Researcher: The target is a nucleotidyltransferase from Stenotrophomonas, possibly just one domain of it.

Target sequence: MLAVIGENDRNVSEMNFSIYSQDKLKAIWREGNPFAWHLHLESAMVFTSDGTDIIDSLGEPSKYSRARADCLNFIDLFDSATTSIRMGTNSIHFELSTIFIAARNFAICYSFDKKSRPVFSRQAPLLLGEHSLRLPPTSYSTLERARILASRGIGDQIEKQQLNSTIEDLPKIRQWMARLMEGLTL

Starting minibinder: MTYEEVIRKLNASLFGDLFSDSDFGAPIPEVDDSGLTDEEKELLAAQIGRFKELKEMFRKRQQQ

Here is the predicted structure of the unmutated complex.
Amino acid sequence: MLAVIGENDRNVSEMNFSIYSQDKLKAIWREGNPFAWHLHLESAMVFTSDGTDIIDSLGEPSKYSRARADCLNFIDLFDSATTSIRMGTNSIHFELSTIFIAARNFAICYSFDKKSRPVFSRQAPLLLGEHSLRLPPTSYSTLERARILASRGIGDQIEKQQLNSTIEDLPKIRQWMARLMEGLTL
Amino acid sequence: MTYEEVIRKLNASLFGDLFSDSDFGAPIPEVDDSGLTDEEKELLAAQIGRFKELKEMFRKRQQQ
């Protein structure tokens, strides 16, 4: 859920909000990134203090033209995390969480380049039709659980056998990213 | 604060969307490490270093 707040920040501890300034919203609208498009196309206002809908007032985001660059950034993020695992990380859950984010955001950016079916979802890698990531469901859910554990501390510990099985599947994700890069607009 | 609580706060600052300004990736927050063992302080320092590495890598790519 999104909260847009003015210059004088207020702590809203009773609600789980992602907090943005109006200037930050304007910046992402100018970038036209998938998050701005997600807000434009799919958000609903549930409260306003001044009778305005800031998301509606921003109009349409700029055209998204950074898919190749953004996807390369998420490949780099993925590669950094897998290298850290191979070299002996102090936190396997952190690196798997990073890998989940890299794969998810890669898929989101890829989908917005194709325009026929943009996807903004935690499950985006699985929702690209013929271009979907093909991974054992337990490995994908392990990445998602690692992200939740790393960022929020919610959920059961992940068994070592499942961590190791998931690590063995990481090359499948990297190969998938490489294949999809070939189809991105130049 | 316990080590787990410190790490959770630190990790939350990284794991926004990572879509440029939309990730809510603020500067690395100050943490109270007074309750940590020397071993835990070393692990914390390593994690902060890893966190800085990722933020710098992503910043450089955004500027290209």

Modeller: All structures and binding effects here are inferred by computation, not measured.

Researcher: What do F51I and F58M do in the binder's second helix? Phe51 has no steady target contact, and Phe58 rests against the target's Asn73 and Phe74.

Modeller: Predicted affinity increases, and this variant becomes the running best. Ile51 reaches the target's Phe94, while Met58 lies against Phe74 and Leu77. Branched or flexible side chains may fit these hydrophobic surfaces better than rigid rings, though either mutation could be responsible.

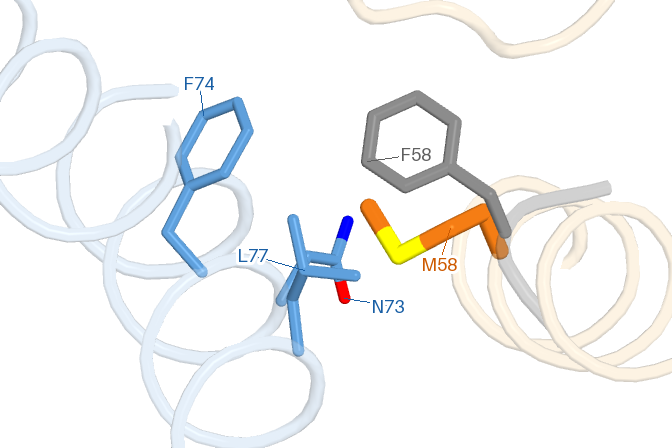
F58M beside the target's Asn73, Phe74 and Leu77, with the old side chain gray, the new one orange and target residues blue. In every panel, a dashed line is a polar contact in that particular model; a bond that most other predictions lack is treated as absent in the text.

Researcher: What about F24M? This binder loop residue touches the target's Leu77.

Modeller: It is predicted to be tolerated, without benefit, so Phe24 stays. Met24 has no steady contact, and the hydrogen bond from binder Ser20 to target Tyr20 disappears. Neither interaction seems decisive.

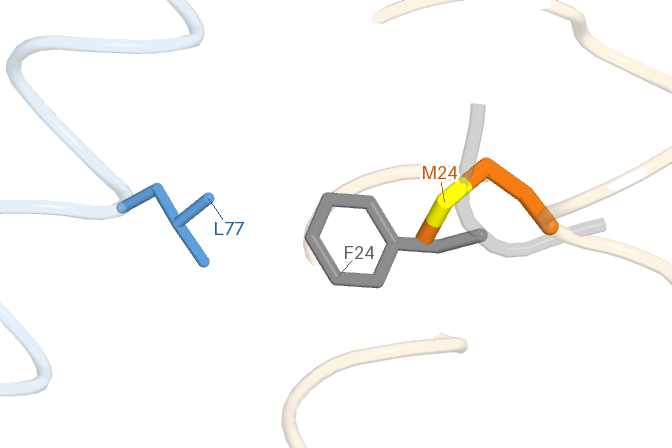
F24M near the target's Leu77.

Researcher: And Q47M with M57Q, in the second helix? Gln47 lies against the target's Phe94, and Met57 covers Asp76, Leu77 and Ser80.

Modeller: The pair is computed to be unfavorable and is dropped. Met47 still touches Phe94, while Gln57 hydrogen-bonds to the target's Ser80 and the backbone of Asp76. Those bonds may not repay the lost nonpolar cover over Leu77, although contacts also change elsewhere and neither mutation is isolated.

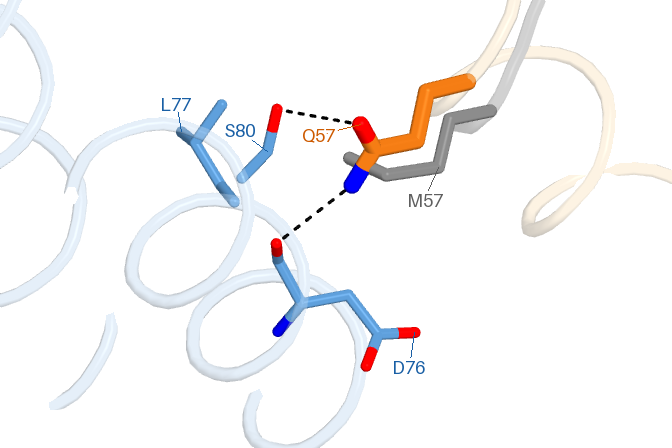
M57Q with the target's Asp76, Leu77 and Ser80.

Researcher: How does L54K fare? Leu54, midway along that helix, meets the target's Phe94.

Modeller: Predicted affinity decreases sharply, so leucine stays. No reliable binding arrangement emerges. Lysine probably brings a charge into a hydrophobic site, where losing its surrounding water is costly.

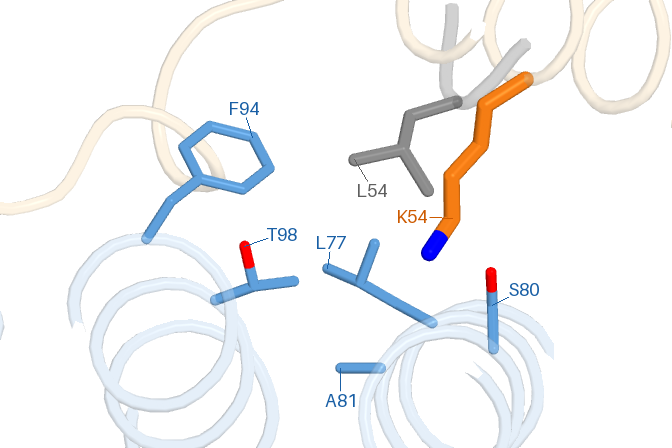
L54K laid onto the earlier design's pose, near the target's Leu77, Phe94 and Thr98.

Researcher: Suppose L54M comes with R50N. Leu54 touches the target's Phe94, while Arg50, a turn away, forms a salt bridge with Glu95 and hydrogen-bonds to the side chain and backbone of Ser80.

Modeller: That is predicted to destabilize the complex greatly, and it is discarded. The binder's placement becomes uncertain. Asparagine is neutral and probably too short to replace arginine's links, but methionine could also fit poorly at 54.

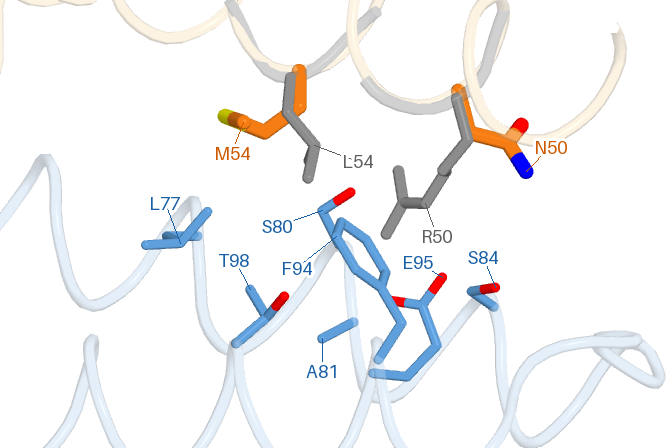
L54M and R50N laid onto the earlier design's pose, near the target's Ser80, Phe94 and Glu95.

Researcher: What happens with R8Y and R50Y? Arg8, in the first helix, contacts the target's Gly153, and Arg50 holds Ser80 and Glu95.

Modeller: This variant is predicted to be severely damaging, so both arginines remain. Again there is no dependable pose. Tyrosine cannot form a salt bridge with Glu95, which points toward position 50 without clearing position 8.

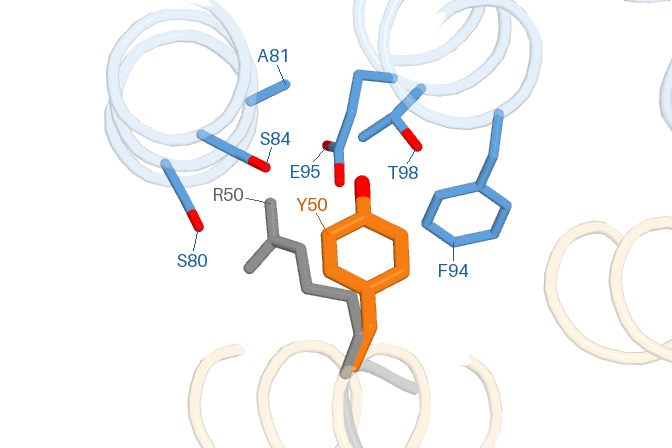
R50Y laid onto the earlier design's pose, near the target's Ser80 and Glu95.

Researcher: How about S22G and Q47H? Ser22 is in the binder's loop with no steady target contact, and Gln47 touches the target's Phe94.

Modeller: Together they are predicted to be advantageous, and both enter the running best. His47 keeps the Phe94 contact, and Gly22 makes no steady one. Binder Asn11 now rests on target Ala150 and hydrogen-bonds to its backbone. Histidine's ring may suit Phe94, or glycine may ease the loop's geometry; their contributions cannot be separated.

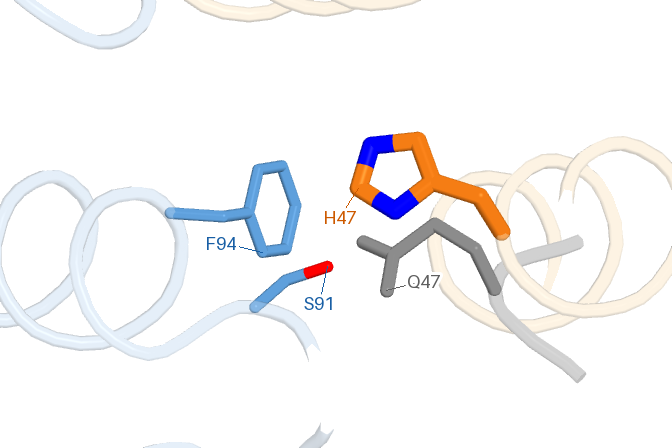
Q47H beside the target's Ser91 and Phe94.

Researcher: What does M57F do to the position covering the target's Asp76, Leu77 and Ser80?

Modeller: Predicted affinity decreases, and Met57 is retained. Phe57 only grazes Asp76, and a new salt bridge from binder Asp21 to target Lys24 does not compensate. Along with the glutamine variant, this suggests the site needs flexibility as well as hydrophobicity.

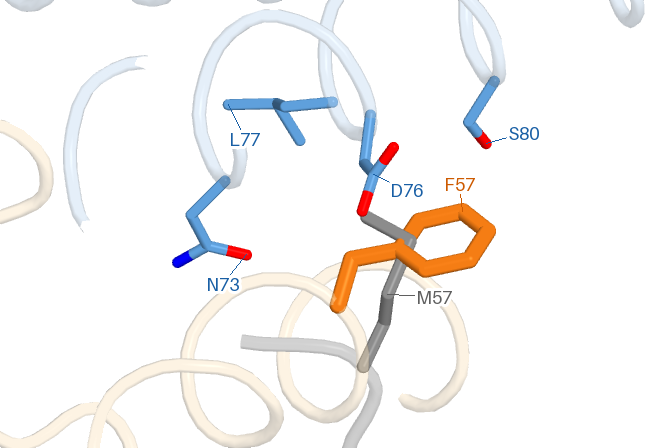
M57F near the target's Asp76, Leu77 and Ser80.

Researcher: And L18F, F24M and H47V together? Leu18, in the first helix, brushes the target's Arg104, Phe24 skims Leu77, and His47 rests on Phe94.

Modeller: The combination is computed to be unfavorable and is set aside. Phe18 reaches the target's Phe35, Asn105, Ile108 and Phe120, Met24 has no steady contact, and Val47 stays on Phe94. The pose shifts, with binder Arg8 leaving target Ser151 and Arg152. The larger ring may gain its contacts by displacing the helix, though the other mutations could contribute.

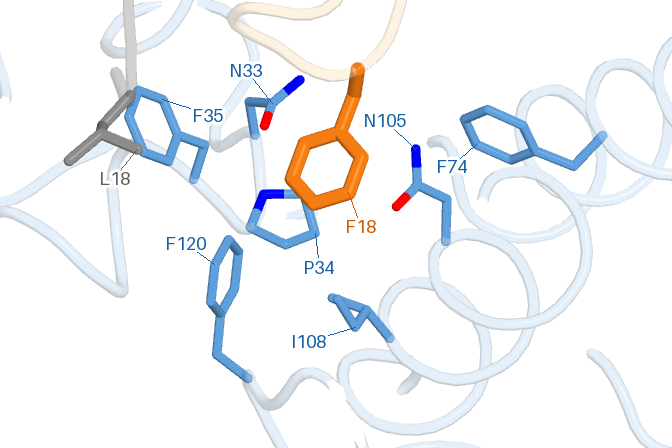
L18F near the target's Phe35, Asn105, Ile108 and Phe120, with the old binder laid onto the new pose.

Researcher: What about D21N in the loop? Asp21 makes only glancing contact with the target's Tyr20.

Modeller: It is predicted to stabilize the complex and joins the running best. The backbone of Asn21 hydrogen-bonds to target Lys24. Binder Leu18 settles against Leu77 and Ile101, and Phe19 gains target Arg104 while leaving Phe120. Since the new bond uses the backbone, removing the charge may help indirectly, by letting this segment reseat.

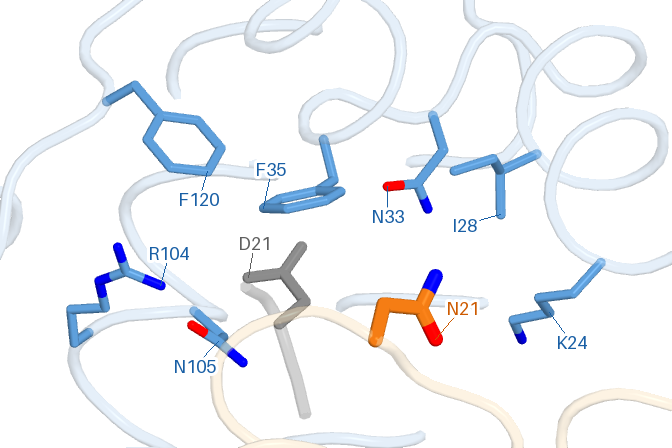
D21N with the target's Lys24, Asn33 and Phe35.

Researcher: How do R50Y and R61Y fare together? Arg50 engages the target's Ser80 and Glu95. Arg61, late in the second helix, touches Asn73 and forms a salt bridge with Asp76.

Modeller: Predicted affinity decreases drastically, and neither is kept. No trustworthy pose is found, plausibly because both acidic residues lose their positive partners. Every replacement of Arg50 so far accompanies a large predicted loss, though always alongside another mutation.

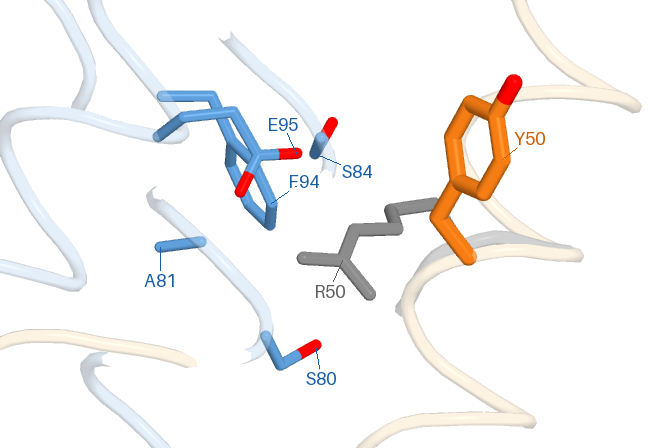
R50Y laid onto the earlier design's pose, beside the target's Ser80, Phe94 and Glu95.

Researcher: What comes of D17L, F19E and R61K? In the first helix, Asp17 brushes the target's Ser18, while Phe19 contacts Ile101, Arg104 and Arg122 and bonds to Arg104 through its backbone. Arg61 touches Asn73 and pairs with Asp76.

Modeller: This variant is computed to be favorable and becomes the running best. Glu19 retains the Ile101 and Arg104 interactions and adds a salt bridge to target Arg147. Lys61 preserves the bridge to Asp76, and Leu17 has no steady contact. An acid plausibly suits this arginine-rich patch, but the gain belongs to the mutations as a set.

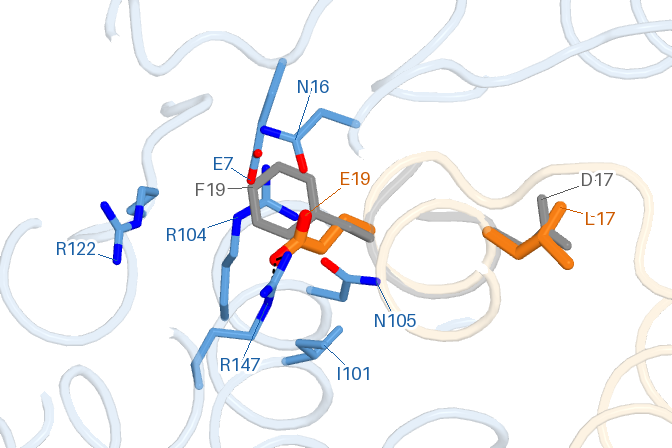
F19E and D17L near the target's Ile101, Arg104, Arg122 and Arg147.

Researcher: Does I51L matter? Ile51 lies against the target's Phe94.

Modeller: Predicted affinity is essentially unchanged, so Ile51 stays. Leucine makes the same contact, suggesting that either branching pattern fits.

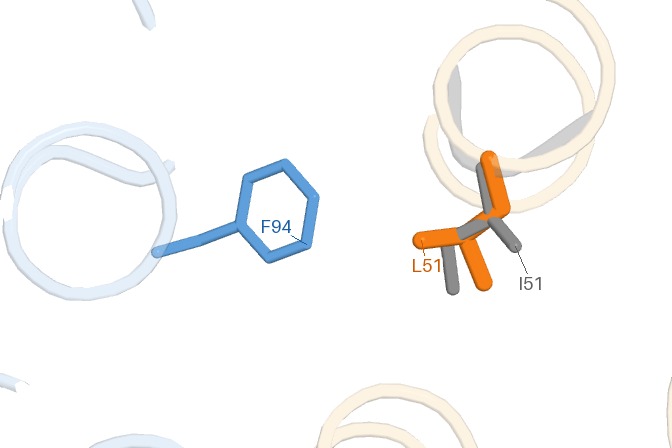
I51L beside the target's Phe94.

Researcher: And R8K? Arg8 now runs along the target's Ser151, Arg152 and Gly153.

Modeller: The swap is predicted to be tolerated, with no gain, and is not adopted. Lys8 covers the same residues, so a long side chain may matter more than arginine's particular tip.

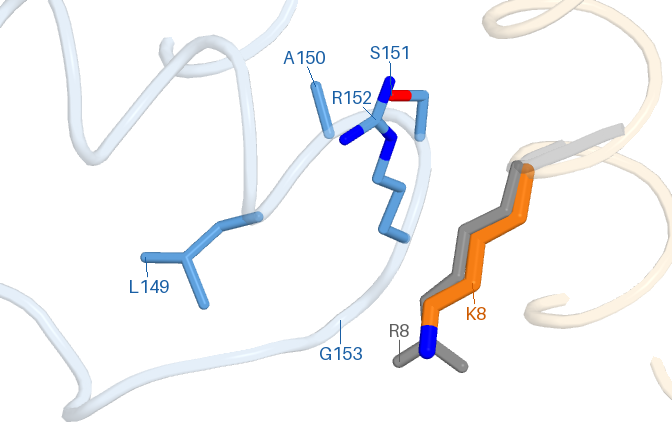
R8K along the target's Ser151, Arg152 and Gly153.

Researcher: What about S20N with G22N? The backbone of binder Ser20, ending the first helix, hydrogen-bonds to target Tyr20. Gly22 lightly touches Tyr20 and Lys24.

Modeller: The computed effect is neutral, leaving the running best as it is. Asn20 meets the target's Phe35 and Asn22 meets Tyr20, but binder Gln62 loses its hydrogen bond to Lys24. The gains and losses may cancel.

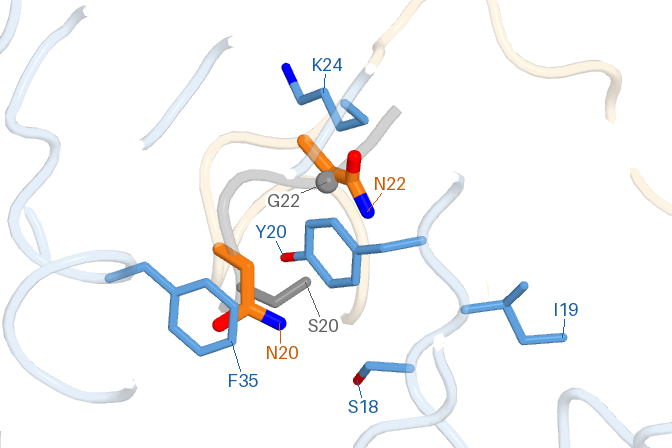
S20N and G22N near the target's Tyr20, Lys24 and Phe35.

Researcher: How does H47N affect things, given that His47 rests on the target's Phe94?

Modeller: Predicted affinity holds about steady, and histidine remains. Asn47 leaves Phe94 and just reaches target Ser91, while binder Asn11 gains contact with Ala150. A ring at 47 therefore appears dispensable.

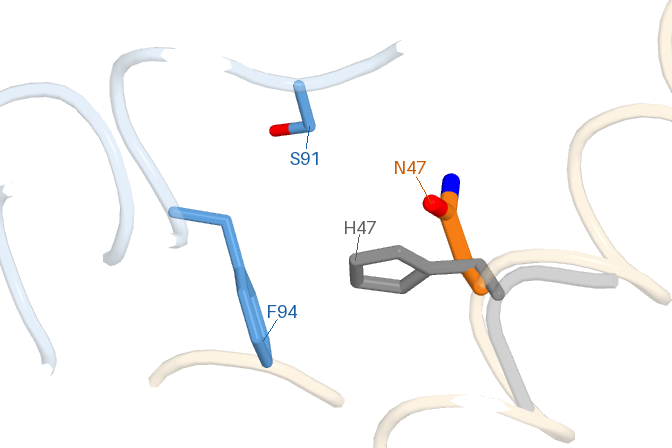
H47N near the target's Ser91 and Phe94.

Researcher: And S20E with H47S? Ser20 has its backbone bond to the target's Tyr20, and His47 its Phe94 contact.

Modeller: These are predicted to be tolerated but no better, so neither is carried forward. Glu20 keeps the backbone bond, hydrogen-bonds to target Ser18 and touches Phe35. Ser47 has no steady contact. Both positions seem permissive, although opposing effects could be hidden.

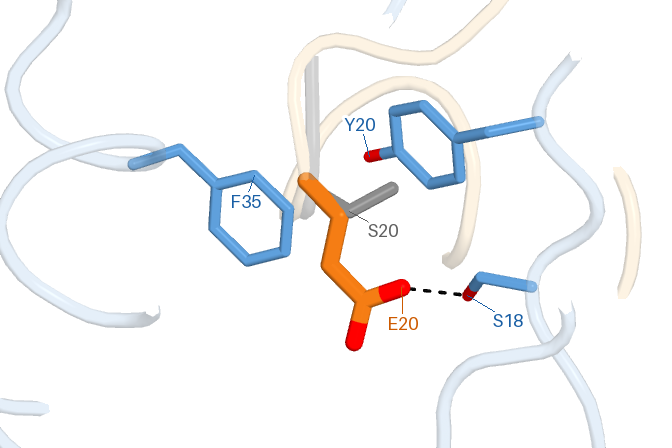
S20E with the target's Ser18, Tyr20 and Phe35.

Researcher: What do S13K, E19L and S20F do in the first helix? Ser13 has no steady contact. Glu19 engages the target's Ile101 and Arg104 and pairs with Arg147, and Ser20 bonds to Tyr20.

Modeller: Predicted affinity is about the same, and the running best stands. Lys13 grazes target Glu14. Leu19 keeps the Ile101 and Arg104 interactions without the salt bridge, while Phe20 keeps the backbone bond and lies against Tyr20 and Phe35. Either the bridge contributes little or the added packing offsets its loss.

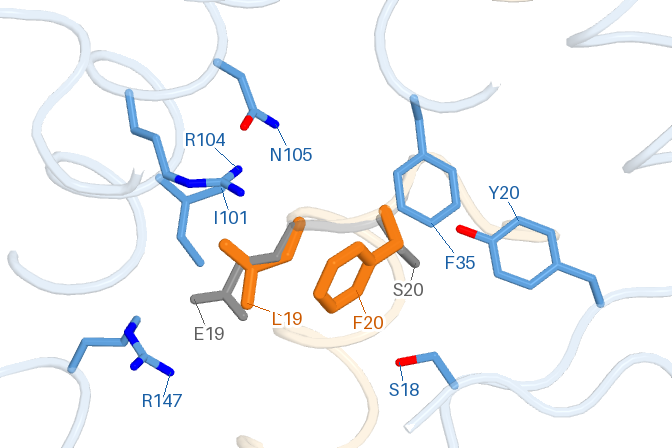
E19L and S20F near the target's Tyr20, Phe35, Arg104 and Arg147.

Researcher: Which design is best overall?

Modeller: The one carrying D17L, F19E, D21N, S22G, Q47H, F51I, F58M and R61K. Its predicted affinity is far higher than the starting design's, and its interface is modelled with confidence.

Final sequence: MTYEEVIRKLNASLFGLLESNGDFGAPIPEVDDSGLTDEEKELLAAHIGRIKELKEMMRKKQQQ

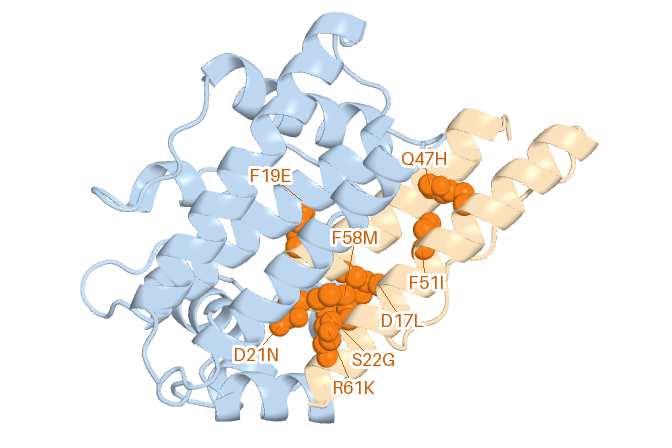
The whole final complex, with the target pale blue, the binder pale orange and side chains that differ from the start as orange spheres.

Researcher: What does this target want from a binder?

Modeller: The predictions favor nonpolar cover over the target's Phe94, Leu77, Phe74 and Ile101. The binder supplies it with Leu14, Phe15 and Leu18 in the first helix, and with isoleucine or leucine at 51, Leu54, and flexible methionines at 57 and 58 in the second.

Around that core, they favor binder Arg50 against target Ser80 and Glu95, and a positive residue at 61 facing Asp76. Binder position 8 takes arginine or lysine, Asn11 bonds to the backbone of target Ala150, and neutral asparagine is preferred to aspartate at 21. Glutamate at 19 complements target Arg147 but may be replaceable, while binder positions 20 and 47 allow variety.

The clearest things to avoid are lysine at 54 and phenylalanine at 57. Replacing Arg50, making 57 polar or enlarging Leu18 also looks risky, though that evidence comes only from combined mutations.